The binder covered an arginine-rich patch on an ArsR family transcriptional regulator from Actinomycetota. The patch took in two helices, neighbouring strands and their loops, with a few hydrophobic side chains among the charges.

Target sequence: MAQASWTFLSNYGHVLVYLAKNPDARIRDIASAVGITERSAQGIIAELENAGYVAVKRIGRRNSYRVNPAKKFRHPVEADQSIAPLLKIFS

Starting binder, 91 residues: MEEALKFYEEYKGDEKFIKFIKKNLGKMKKFKKENGFEKAYKAGDEEKLKEIAFEFYDKYLEDDKDLNLLVDDDDLVYYFFMSSYFYQLSQ

Predicted complex (target, then binder):
């Protein structure tokens, strides 16, 4: 059983990329794909929405997600770059 | 109804989930009384139980963004409402 001790993306990055490709995903699908609990996925999505990276639309009893590709990275090392190239790499 | 009970048994130890139940318990109890929940439950009328659950959600819960990250499809909305009944019985 081989497992990496780290990955280049945080789980915030994993969720962001997954939602860009799967806008109608259920929380359990997101959690399973990323390898985190549903509670962690819920928290990450809430934080991404509060920071303006993800818009959550409720249609009936389902969520639909939209990632804003024009939003910029947050860290000074990443400054002045939008997240669009990150989303494109994994499209 | 077997799936709804399995859902409750899985989540009854989750503090955030139980907090949502407690927050809405009074309104859910009143709504169940007013809409014939007990009669439908005893008759095994799952379609009526879902109808009651969806009407409650549409009226009182659809704007709860935090809950909506937990209950993101029709089945989960129904299971949440049923969980309030199972919680009542456990008290």
């Amino acid at each position: 059983m081989a497992q990496a001790s780290w990955t280049f993306l945080s789980n915030y990055g994993h969720v962001l990329v997954y939602l860009a490709k799967n806008p109608d995903a259920r929380i359990r699908d997101i959690a399973s794909a990323v390898g985190i609990t549903e509670r962690s996925a819920q928290g990450i999505i809430a934080e991404l929405e509060n920071a303006g990276y993800v818009a959550v639309k409720r249609i009936g009893r389902r969520n639909s997600y939209r990632v804003n590709p024009a939003k910029k990275f947050r860290h000074p090392v990443e400054a002045d770059q939008s997240i669009a190239p990150l989303l494109k790499i994994f499209s | 109804m077997e799936e709804a009970l399995k859902f409750y048994e899985e989540y009854k130890g989750d503090e955030k989930f139980i907090k949502f139940i407690k927050k809405n318990l009074g309104k859910m109890k009143k709504f169940k009384k007013e809409n014939g929940f007990e009669k439908a439950y005893k008759a095994g009328d799952e379609e009526k139980l879902k109808e009651i659950a969806f009407e409650f959600y549409d009226k009182y819960l659809e704007d709860d963004k935090d809950l909506n990250l937990l209950v993101d499809d029709d089945d989960l909305v129904y299971y949440f409402f049923m969980s309030s009944y199972f919680y009542q019985l456990s008290q």

Nothing was measured in a lab, so every structure and outcome here was a computed prediction. Each step was built on the best design so far, the incumbent, and compared with it.

Step 1 put valine in place of the binder's Leu69, which lay against target Ala46 and hydrogen-bonded through its backbone to Gln42. The binder was predicted to bind far worse. No reliable pose emerged. Valine is shorter and less comfortable in a helix, so it may have compromised both contacts.

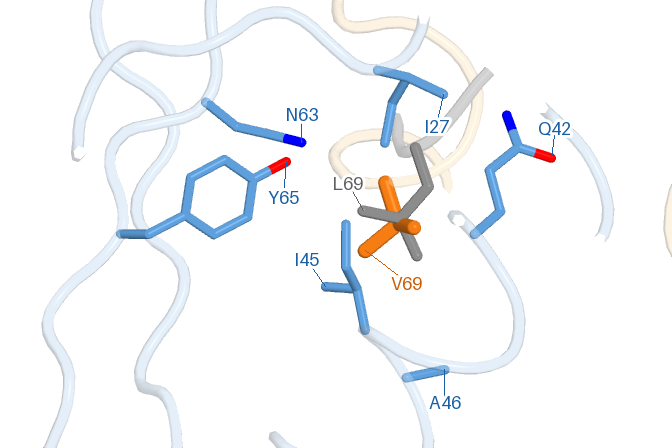
Valine in place of Leu69 near target Gln42, Ile45 and Ala46, with the old side chain gray, the new one orange and target residues blue. Throughout, dashed lines are the polar contacts of just the one model drawn; the discussion ignores those that don't recur across predictions.

Step 2 tried glutamine in place of that same Leu69, with methionine in place of Leu70, which only grazed target Gln42. Predicted affinity turned out lower, and the docking was uncertain. A polar amide would plausibly suit Ala46 poorly, though the methionine could have contributed.

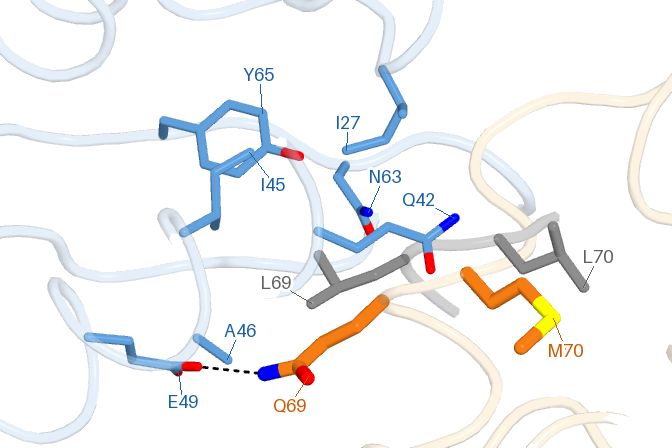
Glutamine in place of Leu69 and methionine in place of Leu70, near target Gln42, Ile45 and Ala46.

Step 3 put glutamine in place of the binder's loop residue Asp72, which rested on target Arg26 and Ile27 and hydrogen-bonded to the Ile27 backbone and, through its own backbone, to Arg62. The computed verdict was neutral, so the incumbent stayed. Gln72 packed on Ile27 and Asn63 and paired backbones with Asn63. Binder Asp73 and Asp74 each lost a bond to Arg61, while helix 1 traded a bond to Glu38 for contacts with Arg39 and Gln42. The gains and losses apparently cancelled.

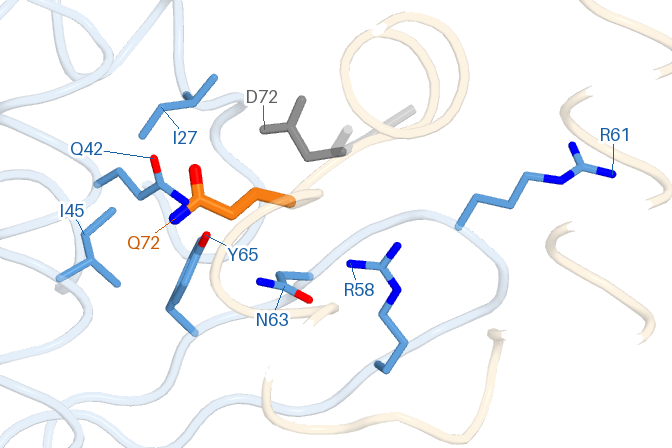
Glutamine in place of Asp72, with target Ile27, Arg61 and Asn63.

Step 4 combined glutamine in place of Glu15, phenylalanine in place of Tyr57, asparagine in place of Asp58 and tyrosine in place of Val77. Glu15 had no stable target contact, but the other three all met target Arg61, Asp58 through a salt bridge, and Tyr57 also hydrogen-bonded to Arg58. The set was predicted to weaken binding greatly, and gave no dependable complex. Removing a hydroxyl and a charge while adding bulk may have spoiled the cradle around Arg61.

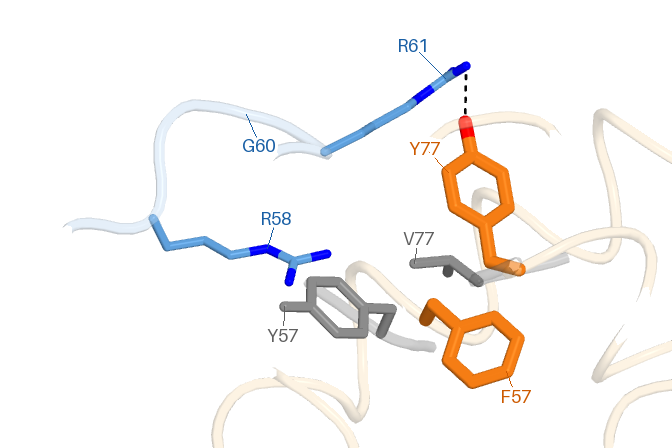
Tyrosine in place of Val77 and phenylalanine in place of Tyr57, with target Arg58, Gly60 and Arg61.

Step 5 brought leucine in place of Lys65, valine in place of Leu70, glutamate in place of Asp72 and serine in place of Asp73. The first two only brushed target Glu49 and Gln42, respectively. Asp72 sat against Arg26 and Ile27, and Asp73 formed a salt bridge with Arg26 and a backbone bond with Arg61. Modelled affinity came out far lower, with no settled pose. Losing the Asp73 charge was one plausible cause among the four changes.

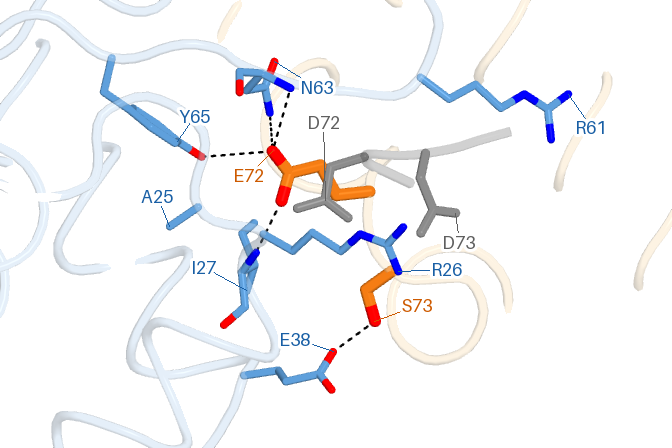
Glutamate in place of Asp72 and serine in place of Asp73, near target Arg26, Ile27 and Arg61.

Step 6 put leucine in place of Phe20 in binder helix 2 and glutamine in place of Glu62 in a loop. Neither original residue touched the target consistently. The computed verdict was a gain, and this became the incumbent. Leu20 remained off the interface, Gln62 just grazed target Arg58, and binder Leu69 lost its backbone bond to Gln42. The contacts did not explain the improvement.

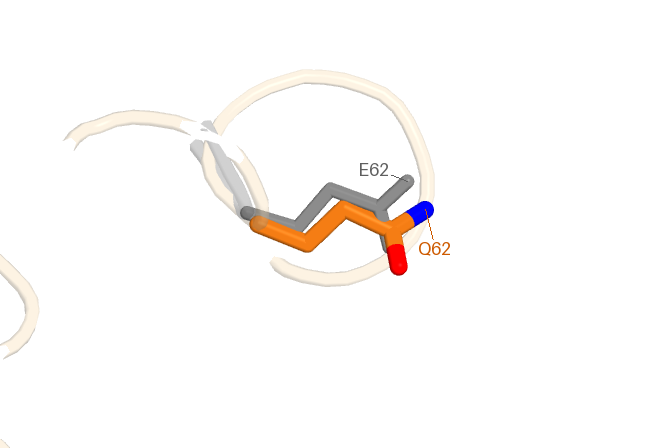
Glutamine in place of Glu62, with no target residue close enough to draw.

Step 7 tried methionine in place of Tyr57, the partner of target Arg58 and Arg61, and asparagine in place of Asp73, the partner of Arg26 and Arg61. The pair was predicted to make binding far worse, and the binder could not be placed with confidence. Methionine lacks the ring and hydroxyl, and asparagine keeps aspartate's shape without its charge, so either could have loosened the hold on the arginines.

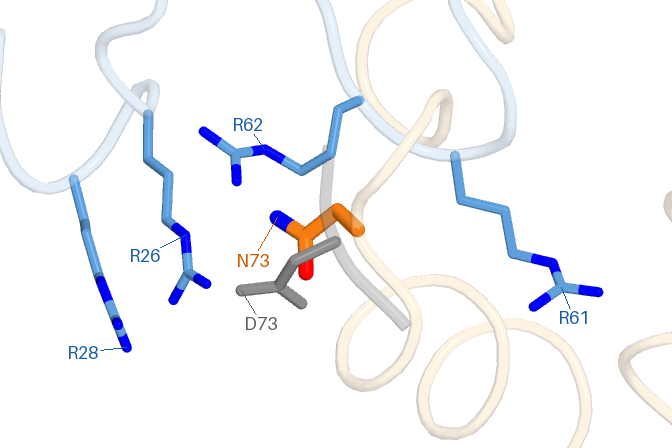
Asparagine in place of Asp73, overlaid on the earlier pose, with target Arg26, Arg28 and Arg61.

Step 8 put serine in place of the binder's Asp14, a loop residue that lay against target Arg39 and formed a salt bridge with it. Expected affinity fell sharply, and no convincing pose remained. In this design the charge pair seemed important, presumably as a tether just beyond helix 1.

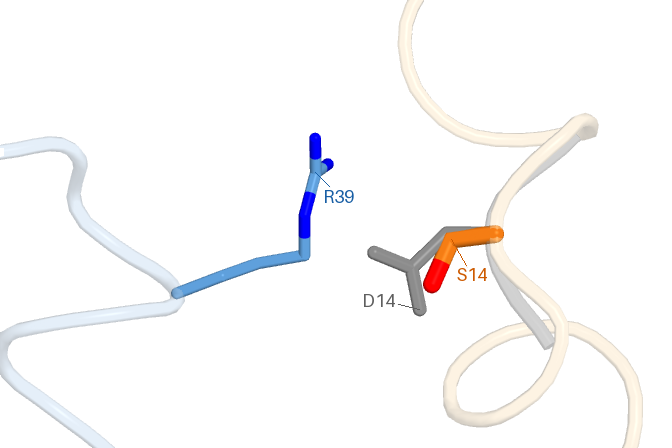
Serine in place of Asp14, overlaid on the earlier pose, with target Arg39.

Step 9 combined glutamate in place of Lys22, phenylalanine in place of Met28, leucine in place of Phe54 and phenylalanine in place of Leu69. The first two had no lasting target contact, while Phe54 lay on target Arg61 and Leu69 on Ala46. The computed verdict was a large loss, without a trustworthy pose. A ring at 69 may have fitted poorly, or Arg61 may have missed the ring at 54, but neither change was isolated.

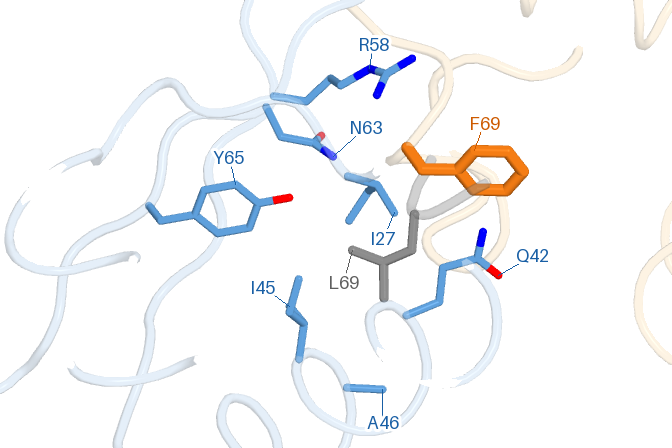
Phenylalanine in place of Leu69, overlaid on the earlier pose, near target Gln42, Ile45 and Ala46.

Step 10 put asparagine in place of Leu76, a residue in binder helix 6 with no steady hold on the target. It was predicted to make the design bind far better and was carried forward. Asn76 stayed off the interface too, but binder Glu10 now packed on target Arg39, Leu69 on Val56 and Leu70 on Gln42. The effect was probably indirect, perhaps a change in how the preceding acidic loop and helix 5 were seated.

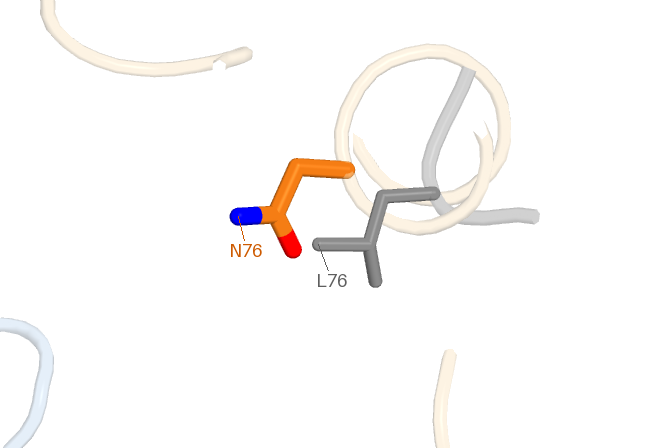
Asparagine in place of Leu76, with no target residue near enough to show.

Step 11 tried arginine in place of Asp73 and glutamate in place of Asp75. In the new incumbent, both aspartates formed salt bridges with target Arg28, and Asp73 kept its links to Arg26 and Arg61. Predicted affinity turned out far lower, and the pose was unresolved. Repulsion between Arg73 and the target's arginines seemed likelier to blame than the longer acid at 75.

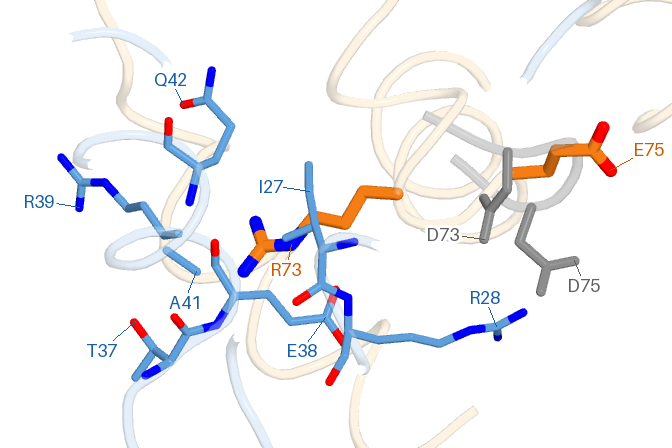
Arginine in place of Asp73 and glutamate in place of Asp75, overlaid on the earlier pose, with target Ile27, Arg28 and Arg39.

Step 12 put lysine in place of Leu69, which sat on target Ala46 and Val56, and arginine in place of Val71, whose backbone bonded to Arg58. The computed verdict was a heavy loss, with no credible docking. The pair added two positive charges against a basic surface and gave up a hydrophobic contact, and either could have hurt.

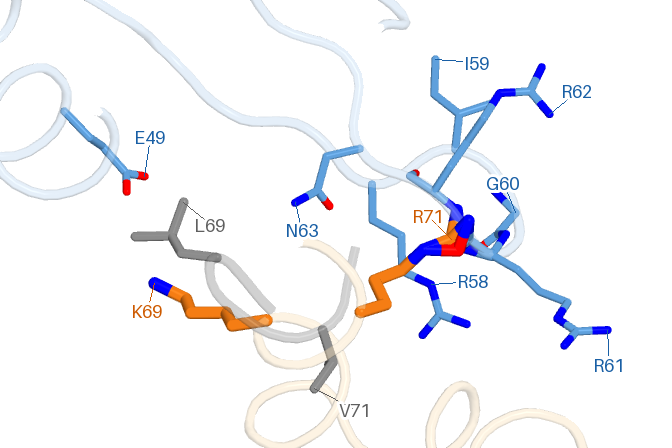
Lysine in place of Leu69 and arginine in place of Val71, near target Glu49, Arg58 and Asn63.

Step 13 brought aspartate in place of Glu10, asparagine in place of Tyr11, glutamine in place of Phe54 and methionine in place of Leu70. By then Glu10 and Tyr11 both leaned on target Arg39, Phe54 on Arg61 and Leu70 on Gln42. The design was predicted to bind far worse and had no well-defined pose. Replacing two rings with amides may have removed surfaces that the arginines lay against.

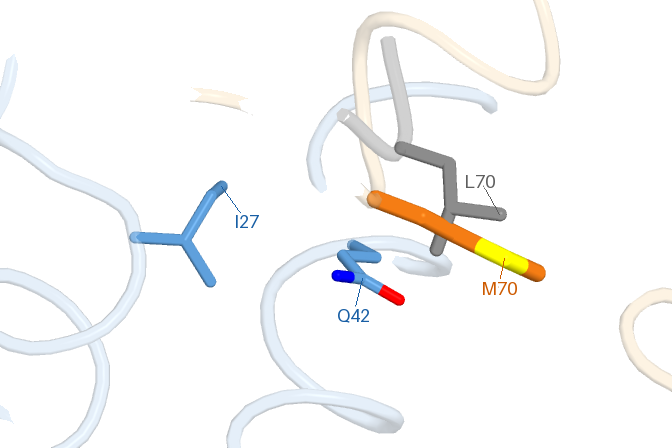
Methionine in place of Leu70, with target Ile27 and Gln42.

Step 14 paired histidine in place of Glu10, which rested on target Arg39, with arginine in place of Asp73, which bridged Arg26 and Arg28. Modelled affinity dropped steeply, and the placement was unreliable. This again fitted a charge clash at 73, although losing the acid beside Arg39 could also have mattered.

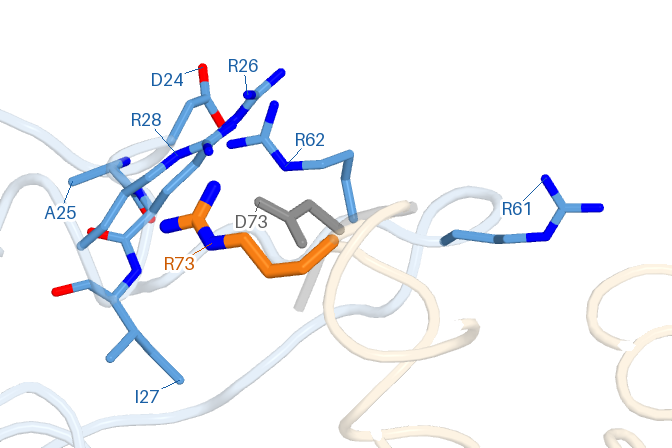
Arginine in place of Asp73, overlaid on the earlier pose, with target Arg26, Arg28 and Arg61.

Step 15 combined phenylalanine in place of Tyr11, proline in place of Ile18, phenylalanine in place of Met28 and threonine in place of Phe54. Tyr11 lay on target Arg39 and Phe54 on Arg61, while the other two made no regular target contact. The computed verdict was a loss. Phe11 kept the Arg39 packing, but Thr54 hardly reached Arg61. Binder Glu10 shifted from Arg39 to Thr37, Phe7 met Glu38, and the Asp66 backbone bonded to Gln42. Thinner cover on Arg61, or a proline straining helix 2, may have outweighed those additions.

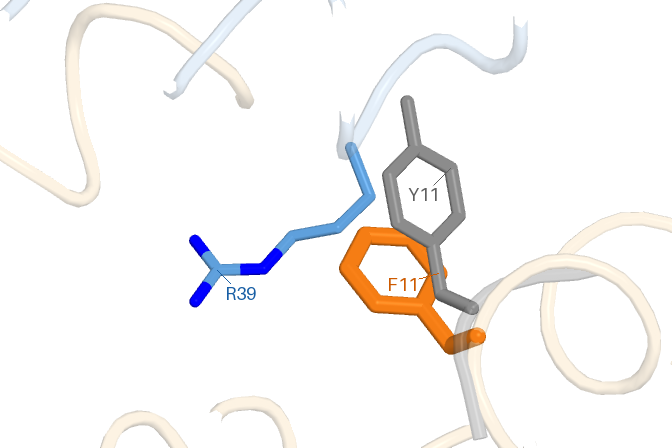
Phenylalanine in place of Tyr11 beside target Arg39, with the old binder overlaid on the new pose.

Step 16 put phenylalanine in place of the binder's Leu70, which packed against target Gln42. It was predicted to make binding far worse. Yet Phe70 still packed on Gln42, and binder Leu69 gained a contact with Ile45, so the contacts left the drop unexplained.

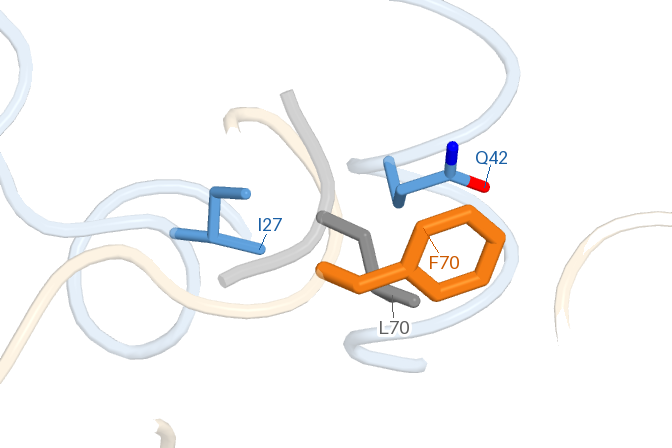
Phenylalanine in place of Leu70, with target Ile27 and Gln42.

Step 17 combined lysine in place of Leu5, phenylalanine in place of Tyr11, serine in place of Asp14 and phenylalanine in place of Leu70. Leu5 had no persistent target contact, Tyr11 and Asp14 met target Arg39, the latter by a salt bridge, and Leu70 met Gln42. Predicted affinity turned out higher, making this the incumbent. Lys5 stayed clear of the target, Ser14 only brushed Arg39, and Phe70 held Gln42. Phe11 spread across Glu38, Arg39 and Gln42. New hydrogen bonds joined binder Glu10 to the Glu38 backbone, the Gly13 backbone to Arg39, and the Leu69 backbone to Gln42.

Ser14 and Phe70 had each been a large predicted loss alone, so their effects evidently depended on context. A closer fit of helix 1 may have made the salt bridge dispensable, but no single substitution could take the credit.

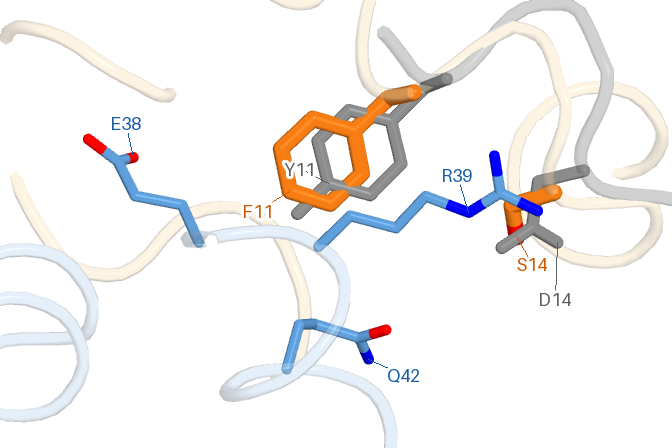
Phenylalanine in place of Tyr11 and serine in place of Asp14, with target Glu38, Arg39 and Gln42.

That design was the best overall, with a confidently modelled interface and far better predicted binding than the start. It carried Leu20 and Gln62 from step 6, Asn76 from step 10, and Lys5, Phe11, Ser14 and Phe70 from step 17.

Final sequence: MEEAKKFYEEFKGSEKFIKLIKKNLGKMKKFKKENGFEKAYKAGDEEKLKEIAFEFYDKYLQDDKDLNLFVDDDDNVYYFFMSSYFYQLSQ

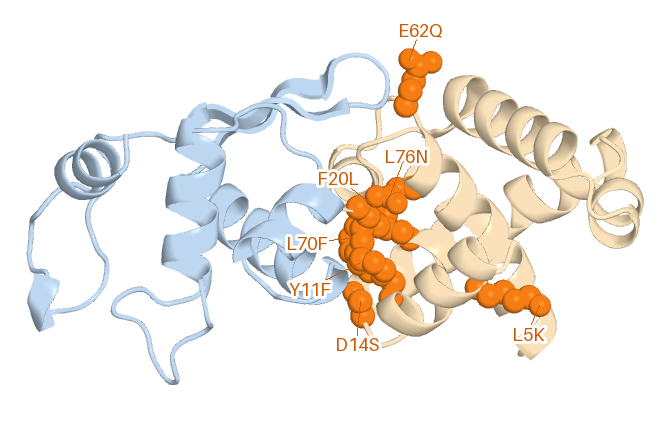
The whole final complex, with the target pale blue, the binder pale orange and the side chains that differ from the start as orange spheres.

The predictions favored a binder that met this target's arginines with acids and rings. Binder Asp73 and Asp75 paired with target Arg26 and Arg28, while Asp58 and Asp74 paired with Arg61, which also lay against Phe54, Tyr57 and Val77. Tyr57, Asn68 and the Val71 backbone held Arg58. Position 72 tolerated aspartate or glutamine beside Ile27.

On the helical side, the predictions favored leucine at binder position 69 against target Ala46 and Val56, and Glu10 with a ring at 11 against Arg39. Asp14 and Leu70 were best kept unless changed within the step 17 combination. Away from the interface, asparagine was clearly preferred to leucine at 76. Designs that added positive charge at 69, 71 or 73, or otherwise replaced Leu69, Asp73, Phe54 or Tyr57, all fared worse in the predictions, although most of those substitutions were tried only alongside others.